# Minibinder design against a GrpB family protein from Sorangium

Target sequence: MSRLSRTSADIDEPIRVVEYDPRWPIWYTADAGELSNALGARIREVQHFGSTSVPGMAAKPIIDILVSPLEWPLAAHDRRALEALGYQYLGEAGVVGREYFRRRGAHDTNLAVVEWGTSLWHDNLLLRDFLRAHEDAAAEYARSKEEAWQSGASTLLTYSERKGHAVTALLIAAKRWQTKQSSGRGDPV

Starting binder sequence: MSEKEFLKKRLDEAAKKIAEKYGVPLESLKDGLYEILVKFAKSEEELDKFIKKIEEAIKEIAEKRK

In silico complex, binder last:
């Protein structure tokens, strides 16, 4: 049997949760610009996601970028271009259908490269949009992350495991919200 | 004008001035972000703190491009 190419221990790192920093969207914009310059038309779309994309939300100070290349899977040339920008390739890193990268430097960034139109693409952005639109849900999620941090979650992987139940519940709520908007309560048809 | 509309207008004006001061594209600042930030700035004082941090980040970006 082949060994796993990457394990949880191989990618684990210390974390902390900090108050919202208005530099996060600026750092996203700069990082996204670098990606667009390097890959050009081979990127279909780039989006800010995760907790740093929700204004006012306490989060790990790591910019999460969702990237959809024009063609799937990501070409070896494009992976090398991302590595030349300083992104470390981590494989799927526990999420099937994702090519995951991290860059650690003056500010920290994760890239999730996923196929356009998959649930990985849509659900991450739906969750972001839901939290942006629902201050009470965003506040409750921020509190649950603070509780996970304070209960002794001291690494990225331990913190992610403890918050995962909250993320699942939020995604269910976000999908119900999306269905209400699609069924015409908020949109004229 | 509502308080949120006032804060949004003030943020938008600050972003225009900052973009001009440091020679960066205004669109990198107006990618829908300011409306979201105004939603969570609960006072003029909190907005001023946001504006100062935004200017710091833009200054760093502009200096790296030189």
């Amino acid at each position: 049997m082949s060994r796993l190419s990457r394990t949880s221990a191989d990618i684990d790192e210390p974390i902390r949760v900090v108050e919202y920093d208005p530099r996060w969207p600026i750092w996203y914009t700069a990082d996204a610009g670098e990606l667009s310059n390097a890959l050009g038309a081979r990127i279909r779309e780039v989006q800010h996601f995760g907790s740093t994309s929700v204004p006012g939300m306490a989060a790990k100070p790591i910019i999460d970028i969702l990237v959809s290349p024009l063609e799937w899977p990501l070409a070896a040339h494009d992976r090398r271009a991302l590595e030349a920008l300083g992104y470390q390739y981590l494989g799927e890193a526990g999420v099937v259908g994702r090519e995951y990268f991290r860059r650690r430097g003056a500010h920290d960034t994760n890239l999730a490269v996923v196929e356009w139109g998959t649930s990985l693409w849509h659900d991450n952005l739906l969750l972001r949009d839901f939290l942006r639109a629902h201050e009470d849900a965003a506040a409750e999620y921020a509190r649950s992350k603070e509780e996970a941090w304070q209960s002794g979650a001291s690494t990225l992987l331990t913190y992610s495991e403890r918050k995962g139940h909250a993320v699942t519940a939020l995604l269910i709520a976000a999908k119900r919200w999306q269905t209400k908007q699609s069924s015409g309560r908020g949109d004229p048809v | 004008m509502s308080e949120k509309e006032f804060l949004k207008k003030r943020l938008d004006e600050a972003a225009k001035k900052i973009a001009e001061k440091y020679g960066v594209p205004l669109e990198s600042l107006k990618d829908g972000l300011y409306e979201i930030l105004v939603k969570f700035a609960k006072s003029e004082e909190e907005l001023d703190k946001f504006i100062k941090k935004i200017e710091e980040a833009i200054k760093e970006i502009a200096e790296k491009r030189k």

All structures and effects on binding described here were computed, not measured, and are at best reasonable guesses.

## The binder's central loop and helical faces

Step 1, D31N, was predicted to leave the complex with the target unchanged. The model could not place the binder reliably with either the acid or the amide at this loop position, and the starting design remained the parent sequence.

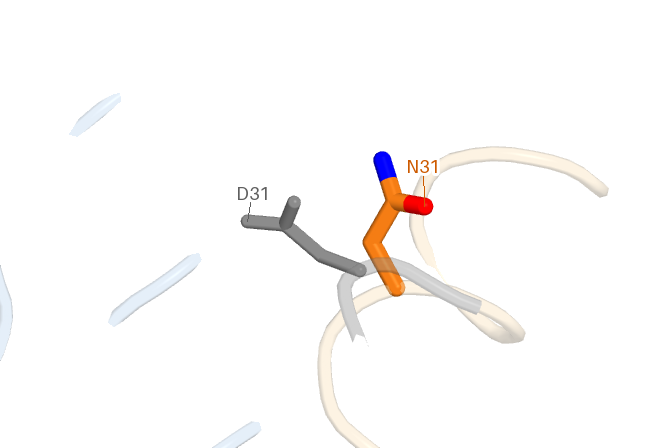
The binder's D31N edit, with no target residue near enough to draw; in close-ups the old side chain is gray, the new one orange and target residues blue. These views use one predicted model apiece and draw its polar contacts as dashes; the text counts only contacts that most of the models share.

Step 2 combined L37I and K39I in helix 3, and the variant was predicted to bind no differently from the parent sequence. There was still no dependable binding mode from which to read contacts, and neither edit was kept.

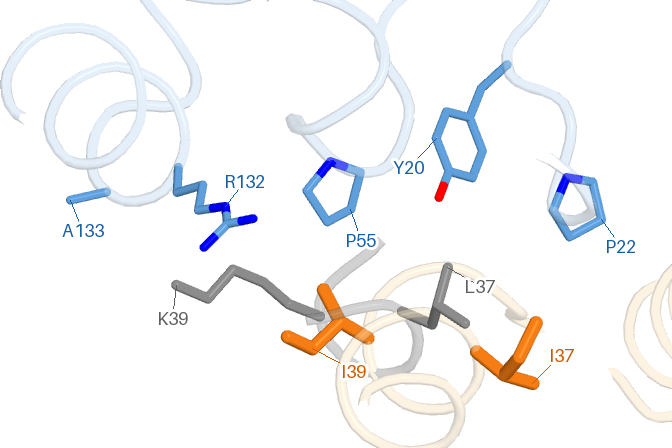
The binder's L37I and K39I edits, with target Y20, P22, P55, R132 and A133.

Step 3 was E60K, which decreased binding according to the structural model. It reversed a charge on helix 4, but with both versions uncertainly placed, no contact could explain the decline. The edit was dropped.

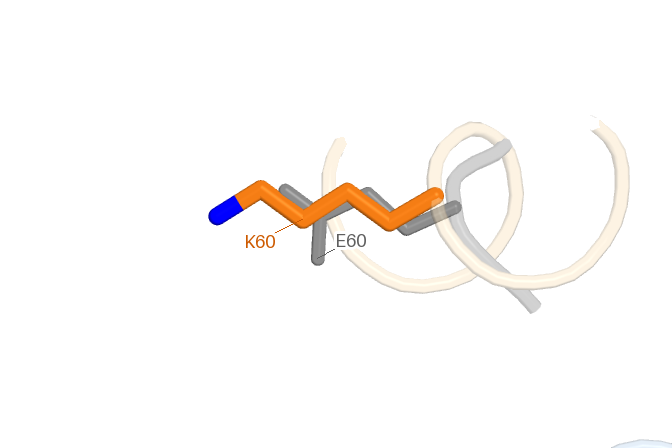
The binder's E60K edit, with the old binder superimposed on the new pose and no target residue within drawing range.

Carrying S28I, E35D and I36Q in step 4, the binder formed a stronger predicted interaction than the parent sequence. A defined binding mode emerged: its I28, on helix 2, lay against target I26 and T29, and its Q36, on helix 3, against target P55. The binder's D35 made no consistent contact. Isoleucine plausibly suited that partly nonpolar patch better than a small, polar serine, though no edit was tested alone. This variant became the parent sequence.

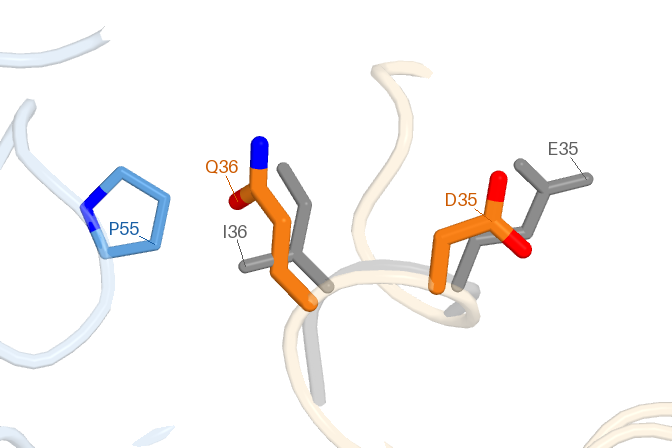
The binder's I36Q and E35D edits, with target P55 and the old binder superimposed on the new pose.

Step 5 paired I28A with K53M and was predicted to destabilize the complex. The binder's I28 had covered target I26 and T29, while its K53 had rested against target P22 and R23. Methionine removed a positive charge near that arginine, yet the binding mode became uncertain. Alanine's shorter reach may have been responsible, but the two effects could not be separated. Both edits were discarded.

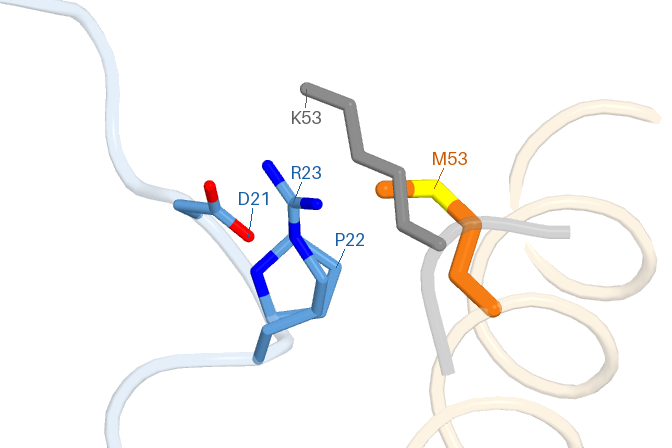
The binder's K53M edit, with target D21, P22 and R23.

Step 6 introduced E20K and L33D, and according to the prediction this variant bound far better than the parent sequence. The binder's position 20 had no persistent target contact before or after. Its L33 had only packed against target P25; aspartate kept that contact, hydrogen-bonded to target H48 and formed a salt bridge with target R132. An acid appeared well matched to these polar neighbors, although its effect was not isolated.

Elsewhere, the binder's I28, D31 and L37 gained contacts with target A30, T29 and P25, respectively, while its K39 lost a salt bridge to target E135. Both edits were carried forward.

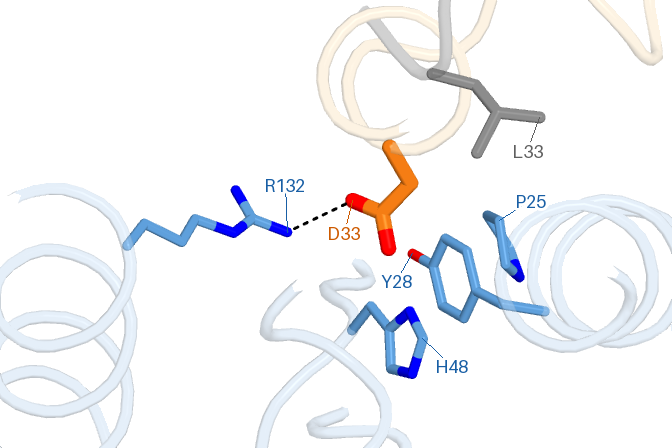
The binder's L33D edit, with target P25, Y28, H48 and R132 and the old binder superimposed on the new pose.

## The surface around target P22 and P55

Step 7 combined D31N, L37S and K53E, which sharply decreased binding in the structural model. The binder could no longer be placed with confidence. In the parent sequence, its L37 had lain against the rings of target Y20, P22 and P25, a surface that serine would cover poorly. However, the binder's D31 had also touched target T29, and its K53 target P22 and R23, so the blame could not be assigned. None of the edits was kept.

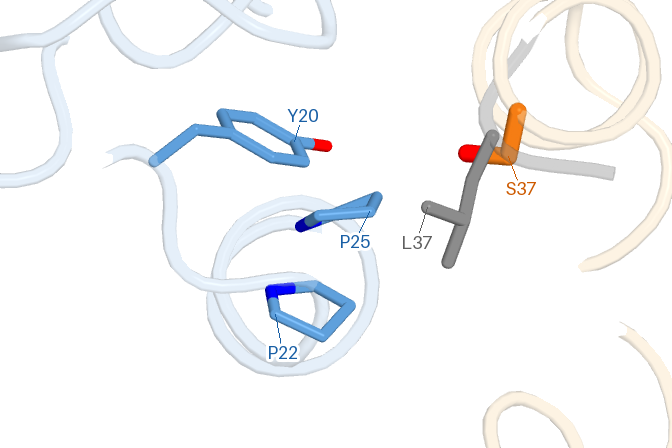
The binder's L37S edit, with target Y20, P22 and P25.

With Q36H, F50Q and I61A in step 8, the predicted interaction was far weaker than that of the parent sequence. The binder's Q36 had packed against target P55 and R132, its F50 against target P22, and its I61 against target A30. The variant had no reliable binding mode and was rejected. Replacing an aromatic ring with an amide and shortening an isoleucine may have removed too much nonpolar surface, and histidine may have fitted less well than flexible glutamine.

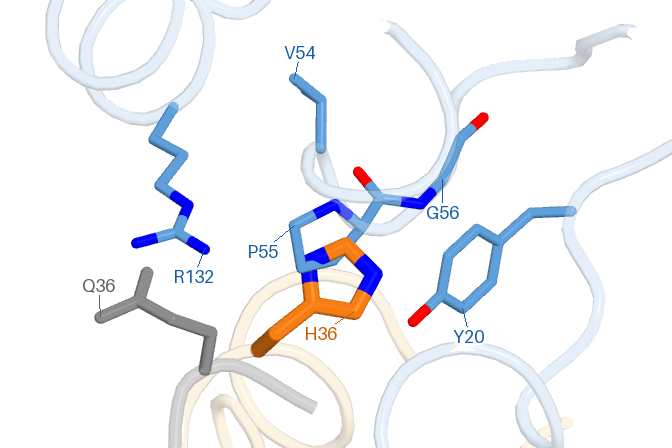
The binder's Q36H edit, with target Y20, V54, P55, G56 and R132 and the variant superimposed on the earlier pose.

## Along the target helix bearing I26 and A30

Step 9, D31Y with K64R, was predicted to destabilize the complex. The binder's Y31 kept the aspartate's contact with target T29 and also reached target G33. Its K64 had only grazed target H107, whereas arginine formed salt bridges with the target's D31 and E34, close to the like-charged target R103. Meanwhile, the binder's D33 lost its packing against target P25 and H48. That loss or the charge repulsion may have outweighed the gains, and the parent sequence stood.

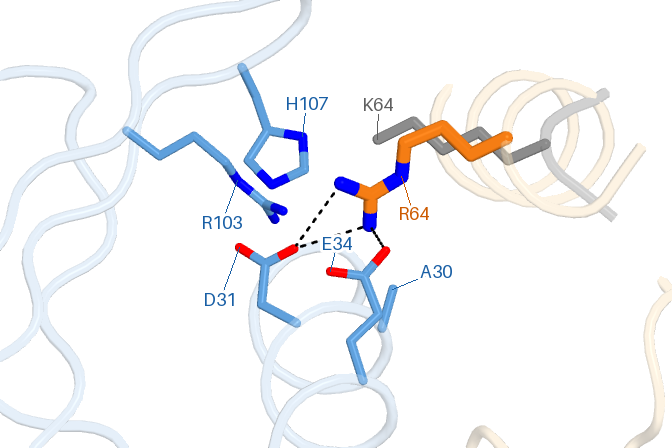
The binder's K64R edit, with target A30, D31, E34, R103 and H107.

Step 10 made L37V and E60A, and the variant was predicted to bind far worse than the parent sequence. Valine shortened the binder side chain that had spanned target Y20, P22 and P25. Alanine removed the carboxylate through which binder E60 had hydrogen-bonded to target W27 and H107, along with much of the side chain lying against that tryptophan. Either loss could explain why the model no longer settled on a binding mode. Both edits were dropped.

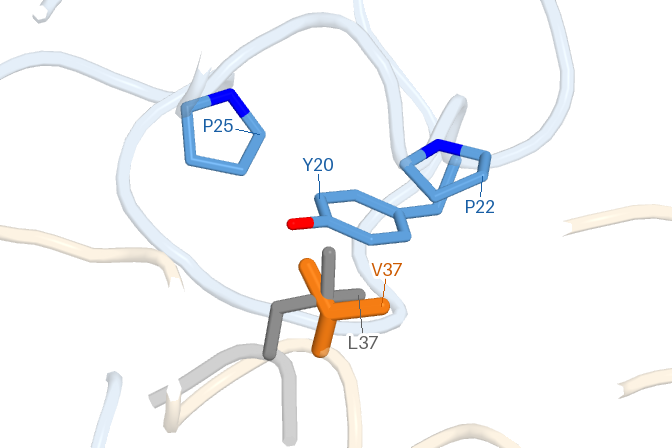
The binder's L37V edit, with target Y20, P22 and P25.

Step 11 was I28R alone, which decreased binding according to the structural model. Isoleucine had packed against target T29 and A30, but arginine only brushed them, and the binder's E60 lost its hydrogen bond to target H107. Together with step 5, this suggested that the patch favored a medium-sized hydrophobic side chain. Isoleucine stayed.

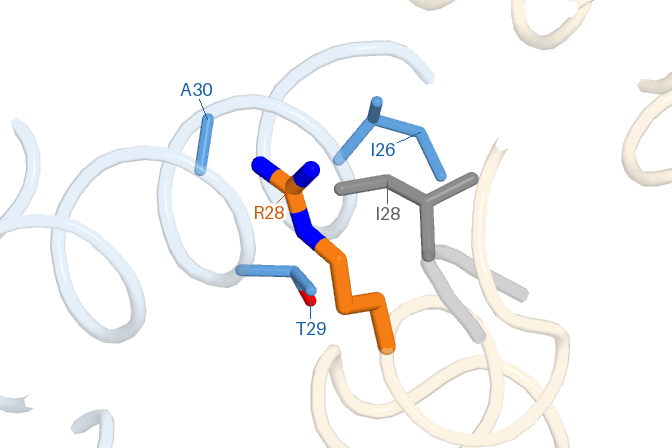
The binder's I28R edit, with target I26, T29 and A30.

Carrying I61Y in step 12, the binder made a much weaker predicted interaction than the parent sequence. Tyrosine still touched target A30, and the binder's L29 and I58 gained contacts with target I26, but its E60 again lost the hydrogen bond to target H107. The bulky ring may have shifted helix 4, although the contacts did not fully account for so large a drop. The edit was rejected.

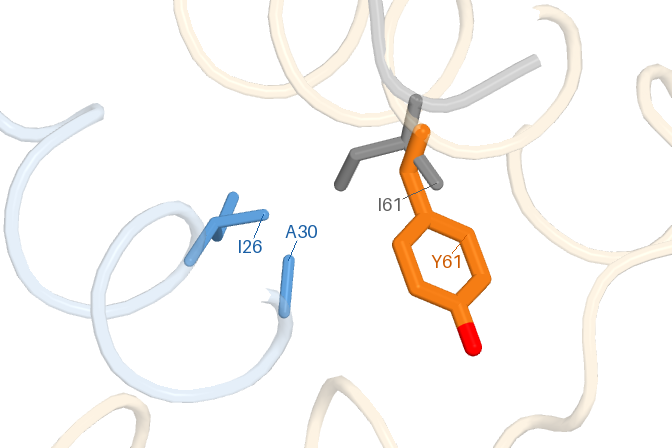
The binder's I61Y edit, with target I26 and A30.

Step 13, A57V, was predicted to destabilize the complex severely. The binder's A57 had sat against target R23 and I26, and with valine the binding mode became uncertain. The helices probably approached too closely here to admit a branched side chain, and valine also favors helix formation less than alanine does. Alanine was retained.

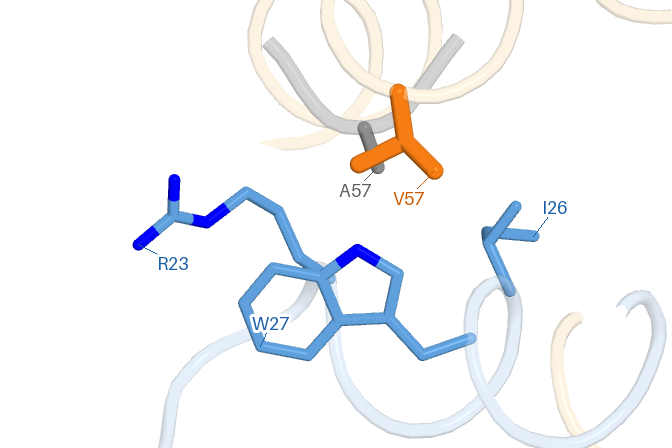
The binder's A57V edit, with target R23, I26 and W27.

Step 14 combined E27I and I54R, and according to the prediction the variant bound worse than the parent sequence. The binder's position 27 only skimmed target T29 in either form. Its R54 kept the isoleucine's contact with target I26 and added packing and a backbone hydrogen bond at target P22, while its I58 also reached target I26.

In exchange, the binder's I28 lost contact with target A30, its L37 with target P22, and its E60 no longer hydrogen-bonded to target W27. The local gains seemed to come at the expense of the wider fit, and neither edit was kept.

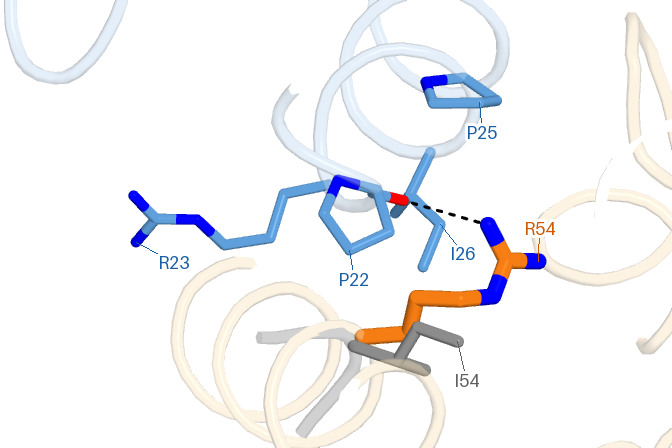
The binder's I54R edit, with target P22, R23, P25 and I26.

## The binder's loop beside target P25

Step 15 paired D33G with A57K, which greatly decreased binding in the structural model and left the binder without a dependable placement. Glycine removed the binder side chain that had engaged target P25, H48 and R132. Lysine put a long, positive side chain where alanine had met target R23 and I26. Crowding at binder position 57 would agree with step 13, but either edit could have done the damage, and both were discarded.

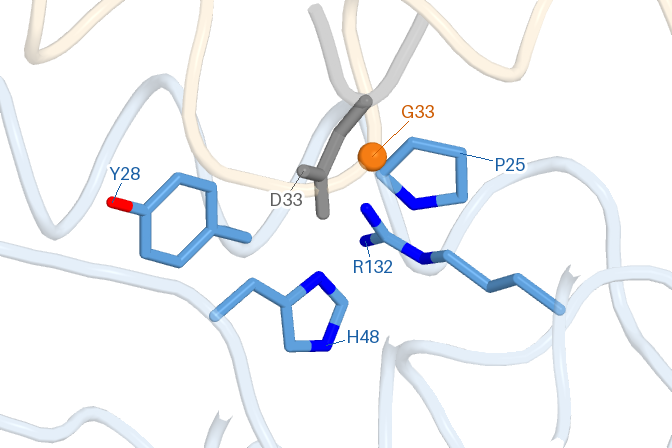
The binder's D33G edit, with target P25, Y28, H48 and R132.

With G32I in step 16, the binder's predicted interaction was far stronger than that of the parent sequence. Glycine had made no consistent contact, whereas isoleucine packed against target I26, plausibly burying more nonpolar surface and restricting the loop's flexibility.

The surrounding contacts also shifted. The binder's K39 regained its salt bridge to target E135, and its K53 formed one with target D21. Its D31 left target T29, and its D33 moved from target P25 to P55, giving up the hydrogen bond to target H48. That bond was therefore dispensable in this arrangement. The edit was kept.

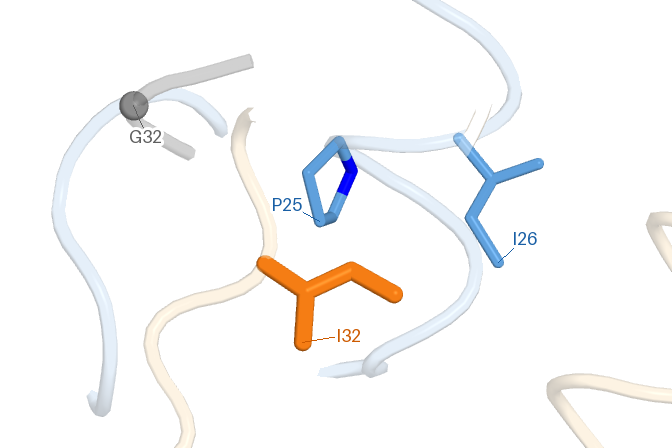
The binder's G32I edit, with target P25 and I26 and the old binder superimposed on the new pose.

## What the target favors

The step 16 variant was the best overall, carrying E20K, S28I, G32I, L33D, E35D and I36Q. It had a confidently modelled interface and was predicted to bind far better than the starting design.

Final binder sequence: MSEKEFLKKRLDEAAKKIAKKYGVPLEILKDIDYDQLVKFAKSEEELDKFIKKIEEAIKEIAEKRK

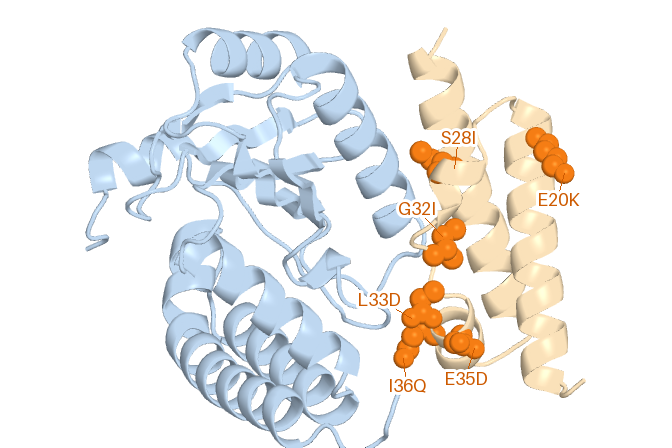
The final complex, with the target in pale blue, the binder in pale orange and side chains that differ from the start as orange spheres.

The predictions favored close nonpolar packing along the target's helix. The binder's I28, I32, I54 and A57 surrounded target I26, and its I28 and I61 covered target A30. Single edits supported isoleucine at binder positions 28, 32 and 61, and a small alanine at 57. Nearby, the binder's L37 covered target Y20 and P22, and its F50 also met target P22, though these positions were only edited in combinations.

Around this core, the predictions favored polar side chains with suitable partners. The binder's E60 hydrogen-bonded to target W27 and H107, and every variant that lost either bond fared worse. Its K39, K53, E56 and K64 formed salt bridges with target E135, D21, R23 and E34, respectively, while its D33 and Q36 rested against target P55.

The predictions argued against extra bulk at binder positions 57 and 61, arginine at 28 and, less conclusively, shorter side chains at 37 or loss of the acid at 60. New salt bridges or hydrogen bonds were not favored when they came at the cost of packing elsewhere.